Client: I want to understand the dUTPase surface that our minibinder covers. The enzyme, from Jeotgalibacillus, keeps uracil out of DNA by breaking down dUTP.
The target sequence shown, possibly one domain: MLNWEELYHMQYELDSFIEKENNLSGKDLLREKLLALSVEAGELANETRCFKFWSRKGPSEKSVILEEYVDGIHFLLSIGLEKDFRFSDSAAEEGSQSLTDLFIAYNTSISEFERDQTKDHYIQMWRVYLAIGEKLSFSAQDTIEAYIQKNKVNVERQKNEY
The 90-residue starting binder: GEKKRIKKLRKKFKGLSYKELEKILEELKDKRYELMLALIDIYEAMFRNDGGDEALQIELKAMQAMVKKQLREVDLEIFVVEELMEEAAQ

The predicted pose of the binder on its target:
């Protein structure tokens, strides 16, 4: 079970640190984060290869896919902080859809939130995204561990930027 | 509150040259970086202990609060030093 309150607290500290390191404090970055979320959705789908009906290649290694998955978690948490929305519901979308259908639903949910930025549309992005994670068989523990490691990498990158 | 703290910090760094302030800024940013990594480690420990040892969880929350307080202080110090550097460059 995820401790959503502490996830948002950690993401707040990371966002604050990155913004201060880059002189972005007080800037509205919602549109940039939404574009980043869409890009990460495509990158995740690429690593699963779920839509590549013309290829016999299997998906990337599970750890590579998980790394892309947590990038989306980062932006979903950050978008929530930007809008002061919080997800805490553990219920995912129904698990009968194909991975391809879930990605299409996810893309739709991102577009709906961009057009009409309500809490319900924010929650829907999370519900579909968690359903993708469940379809990929990612445990909450593995996801949290990967998220934390990615945050360490992000902080280290700030030290090395010019 | 914060305005009073900023005033005290401006007094602390008063009279320093641009070059002296630049060195202090570098040291403060290094400290912020180390505090941020420490905070992430504390969060990691808290997630791993979730539903476990309650006494440990209380201790970890106390450490979290302490590191957050230090981060807020370093942020204020950086803000003041950057303001003073801008003034010295004019």
What does that surface look like?

Consultant: It is mostly helical. One stretch of the target runs from E6 to E21, with greasy L7, L14 and F17 set among acidic E6, E13 and E21. Beside it, a second stretch from I144 to K159 offers I148 and V155 along with basic K152 and K159. Y162 sits in a loop at the edge. The binder lays its helix 2 over both stretches, and its helix 3 runs near E6, E13 and K20. The structures and the outcomes alike are computed by a structure prediction model, not measured; no binding data exist.

Client: Start with helix 2 and the loop after it: Y33->F/D50->Y. Y33 packs on the target's V155, E156 and K159, while D50 hardly meets M1 and N3.

Consultant: This mutant ranks about level with the starting design, so neither edit is kept. F33 holds on to the target's K159 and trades V155 and E156 for F17, E21, Q158 and Y162, and Y50 now packs on M1 and N3. Against that, binder D30 loses its salt bridge with K159. The gains and losses may simply offset each other.

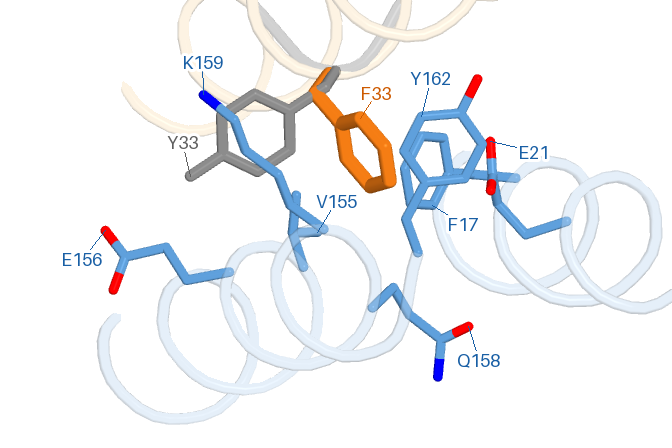
Y33->F beside target residues F17, E21, V155, K159 and Y162; old side chain gray, new one orange, target residues blue. Each close-up shows one of several predicted models, with close polar atoms joined by dashes; only those that persist from model to model count as bonds in the text.

Client: Next, M36->Y/Y43->F, both in helix 2. M36 packs on the target's E13, L14, F17 and V155; Y43 packs on E6, H9 and M10.

Consultant: The mutant ranks lower, and the starting design stays the best so far. Y36 keeps E13 and F17 but loses L14 and V155. F43 drops H9 and picks up L7, Y147 and I148. A likely reason is that bulky, rigid tyrosine fits the greasy pocket less well than flexible methionine, though the two edits are not separated.

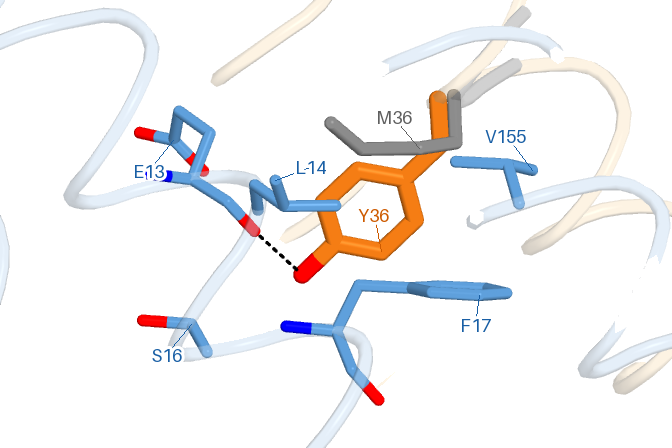
M36->Y with target residues E13, L14, F17 and V155.

Client: What about K3->R/D30->I? K3, in helix 1, has no steady contact with the target, and D30 forms a salt bridge with the target's K159.

Consultant: The calculation disfavors it, so both edits are dropped. R3 still meets nothing steadily, and I30 loses K159 without finding a new partner. An uncharged isoleucine cannot pair with lysine, which may be part of the cost. Binder K68 does gain a salt bridge with E13, evidently not enough to compensate.

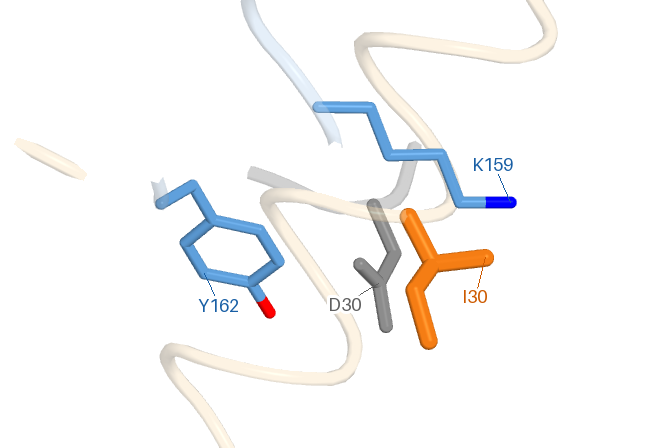
D30->I near target residues K159 and Y162.

Client: Turn to helix 3 with Q64->M/L71->F. Q64 hydrogen-bonds to the target's E6, and L71 only grazes E13.

Consultant: This one ranks lower, and the starting design remains the reference. F71 reaches F17, a new greasy contact, but M64 has no steady contact at all. Methionine cannot hydrogen-bond to E6 as glutamine does, which plausibly outweighs the gain. The D30 salt bridge with K159 is lost as well.

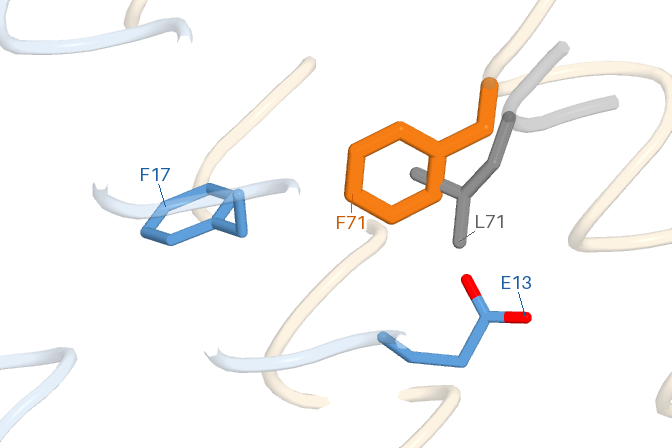
L71->F with target residues E13 and F17.

Client: Then R32->E/L39->F in helix 2. R32 packs on the target's F17 and pairs with E21; L39 packs on E13.

Consultant: It ranks far lower, and neither edit is carried forward. E32 still packs on F17, but its negative charge now sits close to that of E21, so attraction probably becomes repulsion. F39 keeps E13 and adds M10, which does not rescue the mutant.

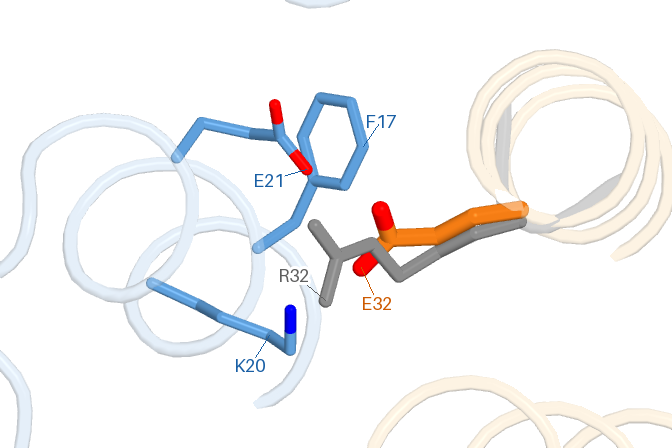
R32->E beside target residues F17, K20 and E21.

Client: Back to helix 3: M66->D/K68->I. M66 makes no steady contact with the target, and K68 packs on E13.

Consultant: The mutant ranks higher and becomes the best design so far, so D66 and I68 are carried forward. The contacts do not really explain why. I68 packs on E13 much as K68 did, D66 touches nothing steadily, and binder M36 even loses L14. Which edit helps remains open.

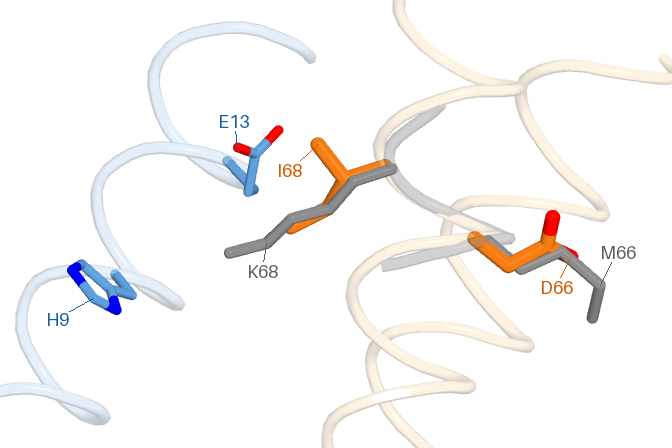
K68->I and M66->D near target residues H9 and E13.

Client: On that design, try D50->N/D75->S. D50 barely meets the target's M1, while D75, in helix 3, packs on K20 and pairs with it.

Consultant: The pair ranks lower and is not kept. N50 gains a hydrogen bond to the backbone of M1, and S75 still packs on K20. What disappears is the salt bridge, since serine carries no charge to match the lysine. That loss is the likelier cause.

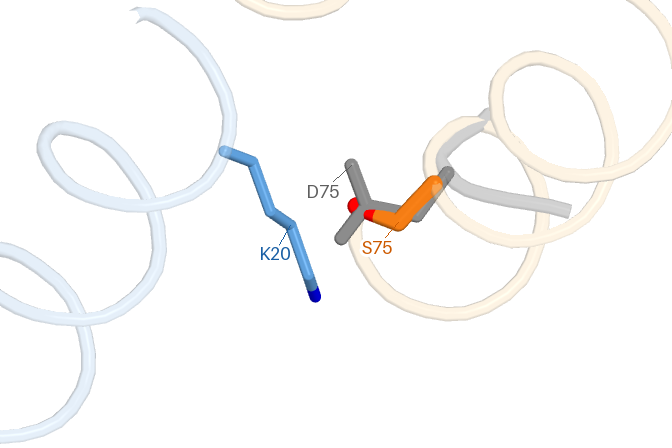
D75->S with target residue K20.

Client: How does K29->F/Q64->H fare? K29, early in helix 2, has no steady contact, and Q64 hydrogen-bonds to the target's E6.

Consultant: It is strongly disfavored by the calculation, and the best design so far is unchanged. F29 only brushes E21, and H64 loses E6. Two salt bridges go too: binder K61 with E6, and binder D75 with K20. Losing polar partners for charged target residues probably matters here, but the share of each edit is unknown.

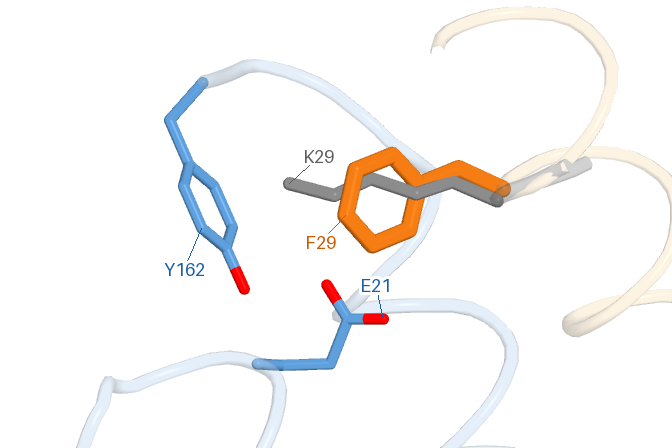
K29->F near target residues E21 and Y162.

Client: Now two neighbors in helix 2, D30->T/Y33->A. In the current best, D30 just grazes the target's K159, and Y33 packs on it.

Consultant: This mutant ranks higher and is the new best design so far; T30 and A33 join D66 and I68. T30 now packs on K159, and A33 packs on both F17 and K159. Elsewhere, binder M36 regains L14 and L37 gains K152, though I40 loses V155. Smaller side chains may let the helix settle closer, but the edits are tested only together.

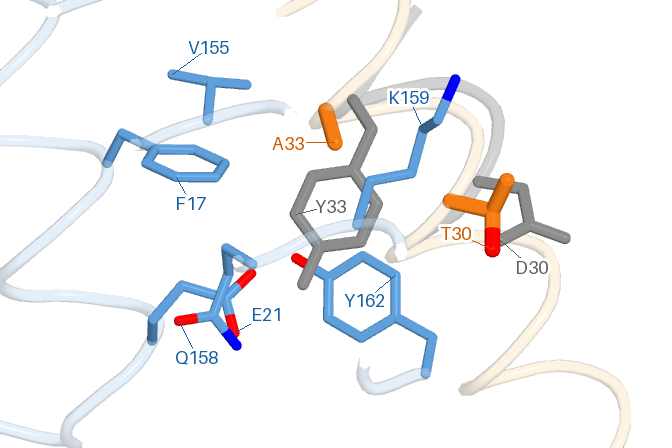
Y33->A and D30->T with target residues F17, V155, K159 and Y162.

Client: Take K29->Q/L71->E on top of that. K29 now packs on the target's Y162, and L71 still only grazes E13.

Consultant: The mutant ranks lower, so both edits are left out. Q29 keeps its packing on Y162, which makes it hard to blame from the contacts. E71 brings a negative charge close to E13, a plausible source of repulsion. Binder R32 also loses its salt bridge with E21.

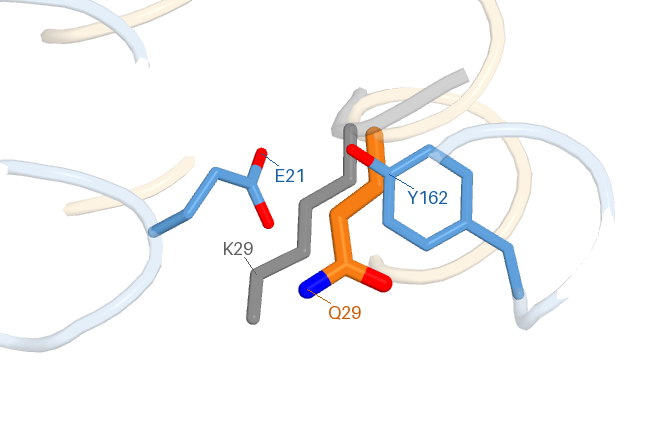
K29->Q near target residues E21 and Y162.

Client: And K29->M/R32->D? Here K29 packs on the target's Y162, and R32 packs on F17 while pairing with E21.

Consultant: Lower again, and nothing is carried forward. M29 holds on to Y162. D32 still packs on F17 and finds a salt bridge with K20, yet it also places like charge near E21. That repulsion probably costs more than the new pairing returns.

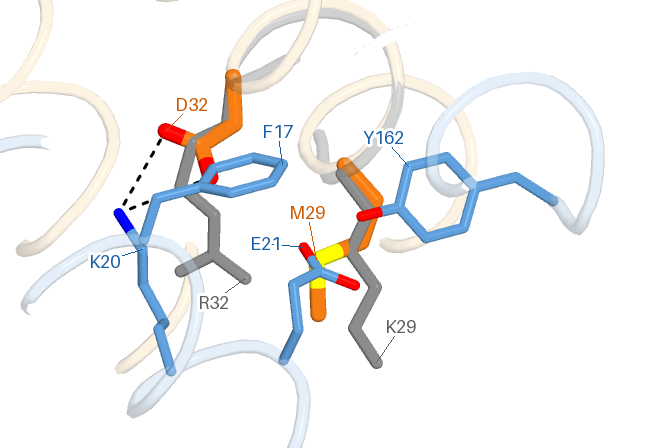
R32->D and K29->M with target residues F17, K20, E21 and Y162.

Client: Consider the middle of helix 2, L37->I/I40->T. L37 packs on the target's K152, V155 and E156; I40 packs on L14, N151 and K152.

Consultant: Here the mutant ranks far lower, and the best design so far stands. I37 loses K152 but keeps V155 and E156. T40 keeps K152 but loses L14 and N151, gaining only M10. Threonine is smaller and more polar than isoleucine, so it probably fills this greasy spot poorly.

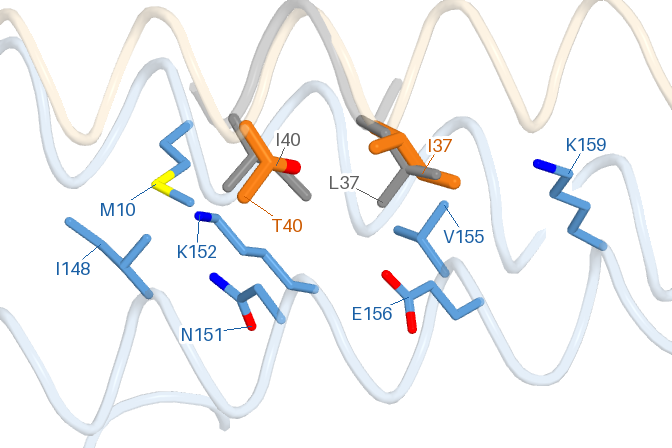
I40->T and L37->I with target residues M10, N151, K152, V155 and E156.

Client: Suppose position 40 carries a charge instead: I40->E/E44->L. E44 packs on the target's I148 and forms a salt bridge with K152.

Consultant: The calculation disfavors this too, and neither edit is kept. E40 hydrogen-bonds to N151 but loses L14. L44 packs on E145 and I148 but can no longer pair with K152. The mutant thus puts charge where the surface is greasy and grease where it is charged, a likely reason for the drop.

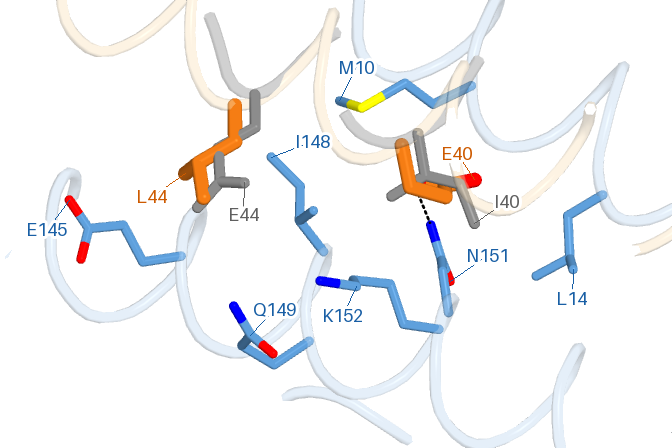
I40->E and E44->L with target residues L14, E145, I148, N151 and K152.

Client: What of M36->F/D75->W? M36 packs on the target's E13, L14, F17 and V155, and D75 pairs with K20.

Consultant: It ranks far lower, leaving the best design so far in place. F36 loses F17, and binder A33 loses it as well. W75 still packs on K20 but gives up the salt bridge, because tryptophan has no charge to offer. That is a plausible part of the cost, though the contacts cannot apportion it.

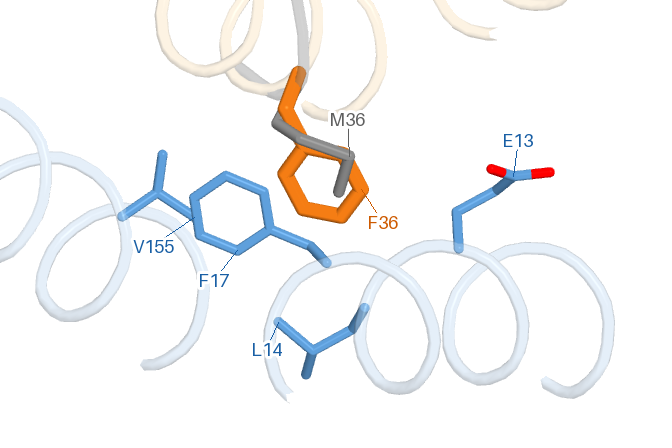
M36->F with target residues E13, L14, F17 and V155.

Client: Then L37->N/I68->V. L37 packs on the target's K152, V155 and E156, and I68 packs on E13.

Consultant: Another large drop, and both edits are discarded. N37 exchanges all of that packing for one hydrogen bond to E156. V68 keeps E13, while binder Q64 loses its hydrogen bond to E6. Polar asparagine is probably a poor replacement for leucine against V155.

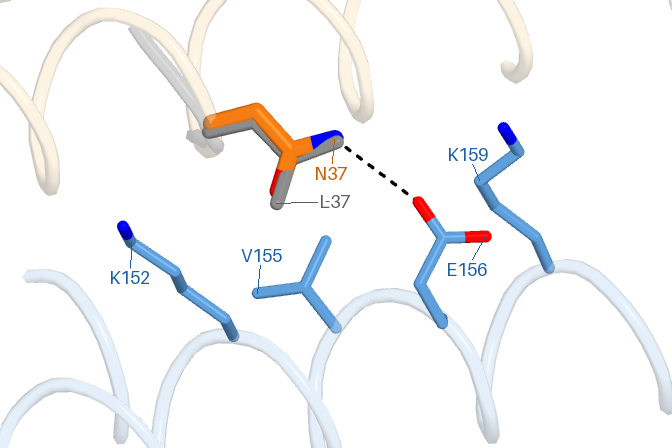
L37->N with target residues K152, V155, E156 and K159.

Client: R32->E again, now with Q64->A? R32 pairs with the target's E21, and Q64 hydrogen-bonds to E6.

Consultant: This mutant ranks lower, and the best design so far does not change. E32 keeps packing on F17 but again sets like charge near E21. A64 has no steady contact. Both sites lose a favorable partner for an acidic target residue, which fits the result.

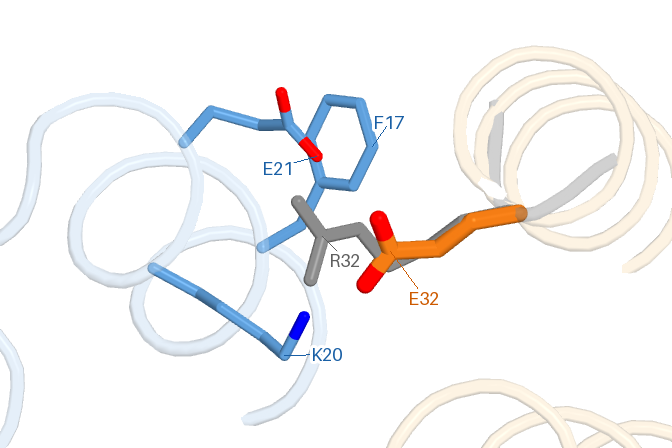
R32->E, in the mutant with Q64->A, beside target residues F17, K20 and E21.

Client: Look at M46->I/Q64->R. M46, late in helix 2, packs on the target's E6, to which Q64 hydrogen-bonds.

Consultant: It ranks higher and becomes the best design so far, so I46 and R64 are carried forward. I46 still packs on E6. R64 forms a salt bridge with E6 and packs on H9, while binder Y43 gains hydrogen bonds to H9. Arginine's positive charge suits acidic E6, a likely benefit, though M46->I is not tested apart.

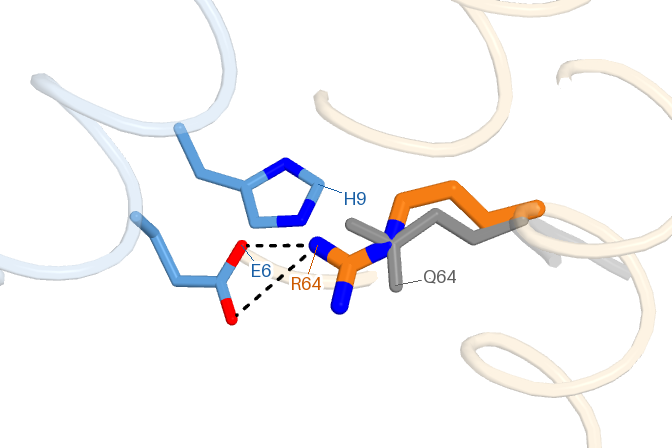
Q64->R with target residues E6 and H9.

Client: Which design comes out on top overall, then?

Consultant: That last mutant does, ranking far higher than the starting design, with a confidently predicted interface. It carries D30->T, Y33->A, M46->I, Q64->R, M66->D and K68->I.
The final binder: GEKKRIKKLRKKFKGLSYKELEKILEELKTKRAELMLALIDIYEAIFRNDGGDEALQIELKAMRADVIKQLREVDLEIFVVEELMEEAAQ

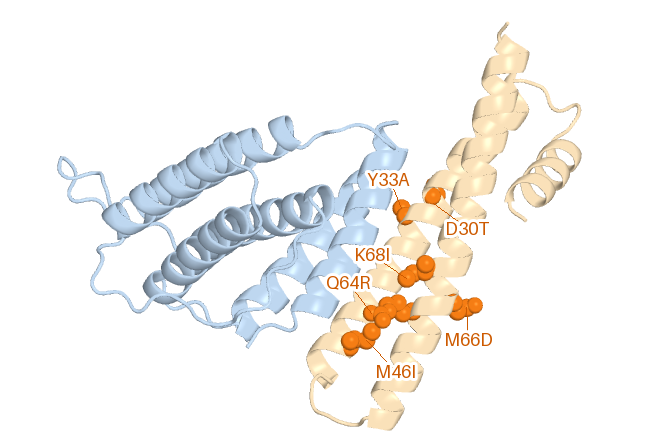
The whole final complex, target pale blue and binder pale orange, with the side chains that differ from the start as orange spheres.

Client: So what does this target want from a binder?

Consultant: The predictions favor a greasy ridge along helix 2 with matched charges around it. M36, L37 and I40 cover the target's L14, F17 and V155 and pack against K152. Aromatic swaps at 36 and polar ones at 37 or 40 all appear in mutants that rank lower. L37->I is unresolved, since it is tried only beside I40->T.

Around that ridge, the target's acids call for positive or hydrogen-bonding partners. R32 should stay opposite E21: every acidic replacement there ranks lower, whatever accompanies it. At 64, arginine looks best for E6, while methionine, histidine and alanine all lose that contact. Acid at 71, near E13, is best avoided. In turn, the target's lysines favor acids: E44 for K152 and D75 for K20.

Small residues at 30 and 33 suit the area near F17 and K159, at least as a pair, and isoleucine at 68 is acceptable against E13. Keeping K29 is the cautious choice, because phenylalanine, glutamine and methionine all appear in lower-ranking mutants, for reasons the contacts leave unclear. Since every mutant combines two edits, these are predicted preferences to test singly, and then at the bench.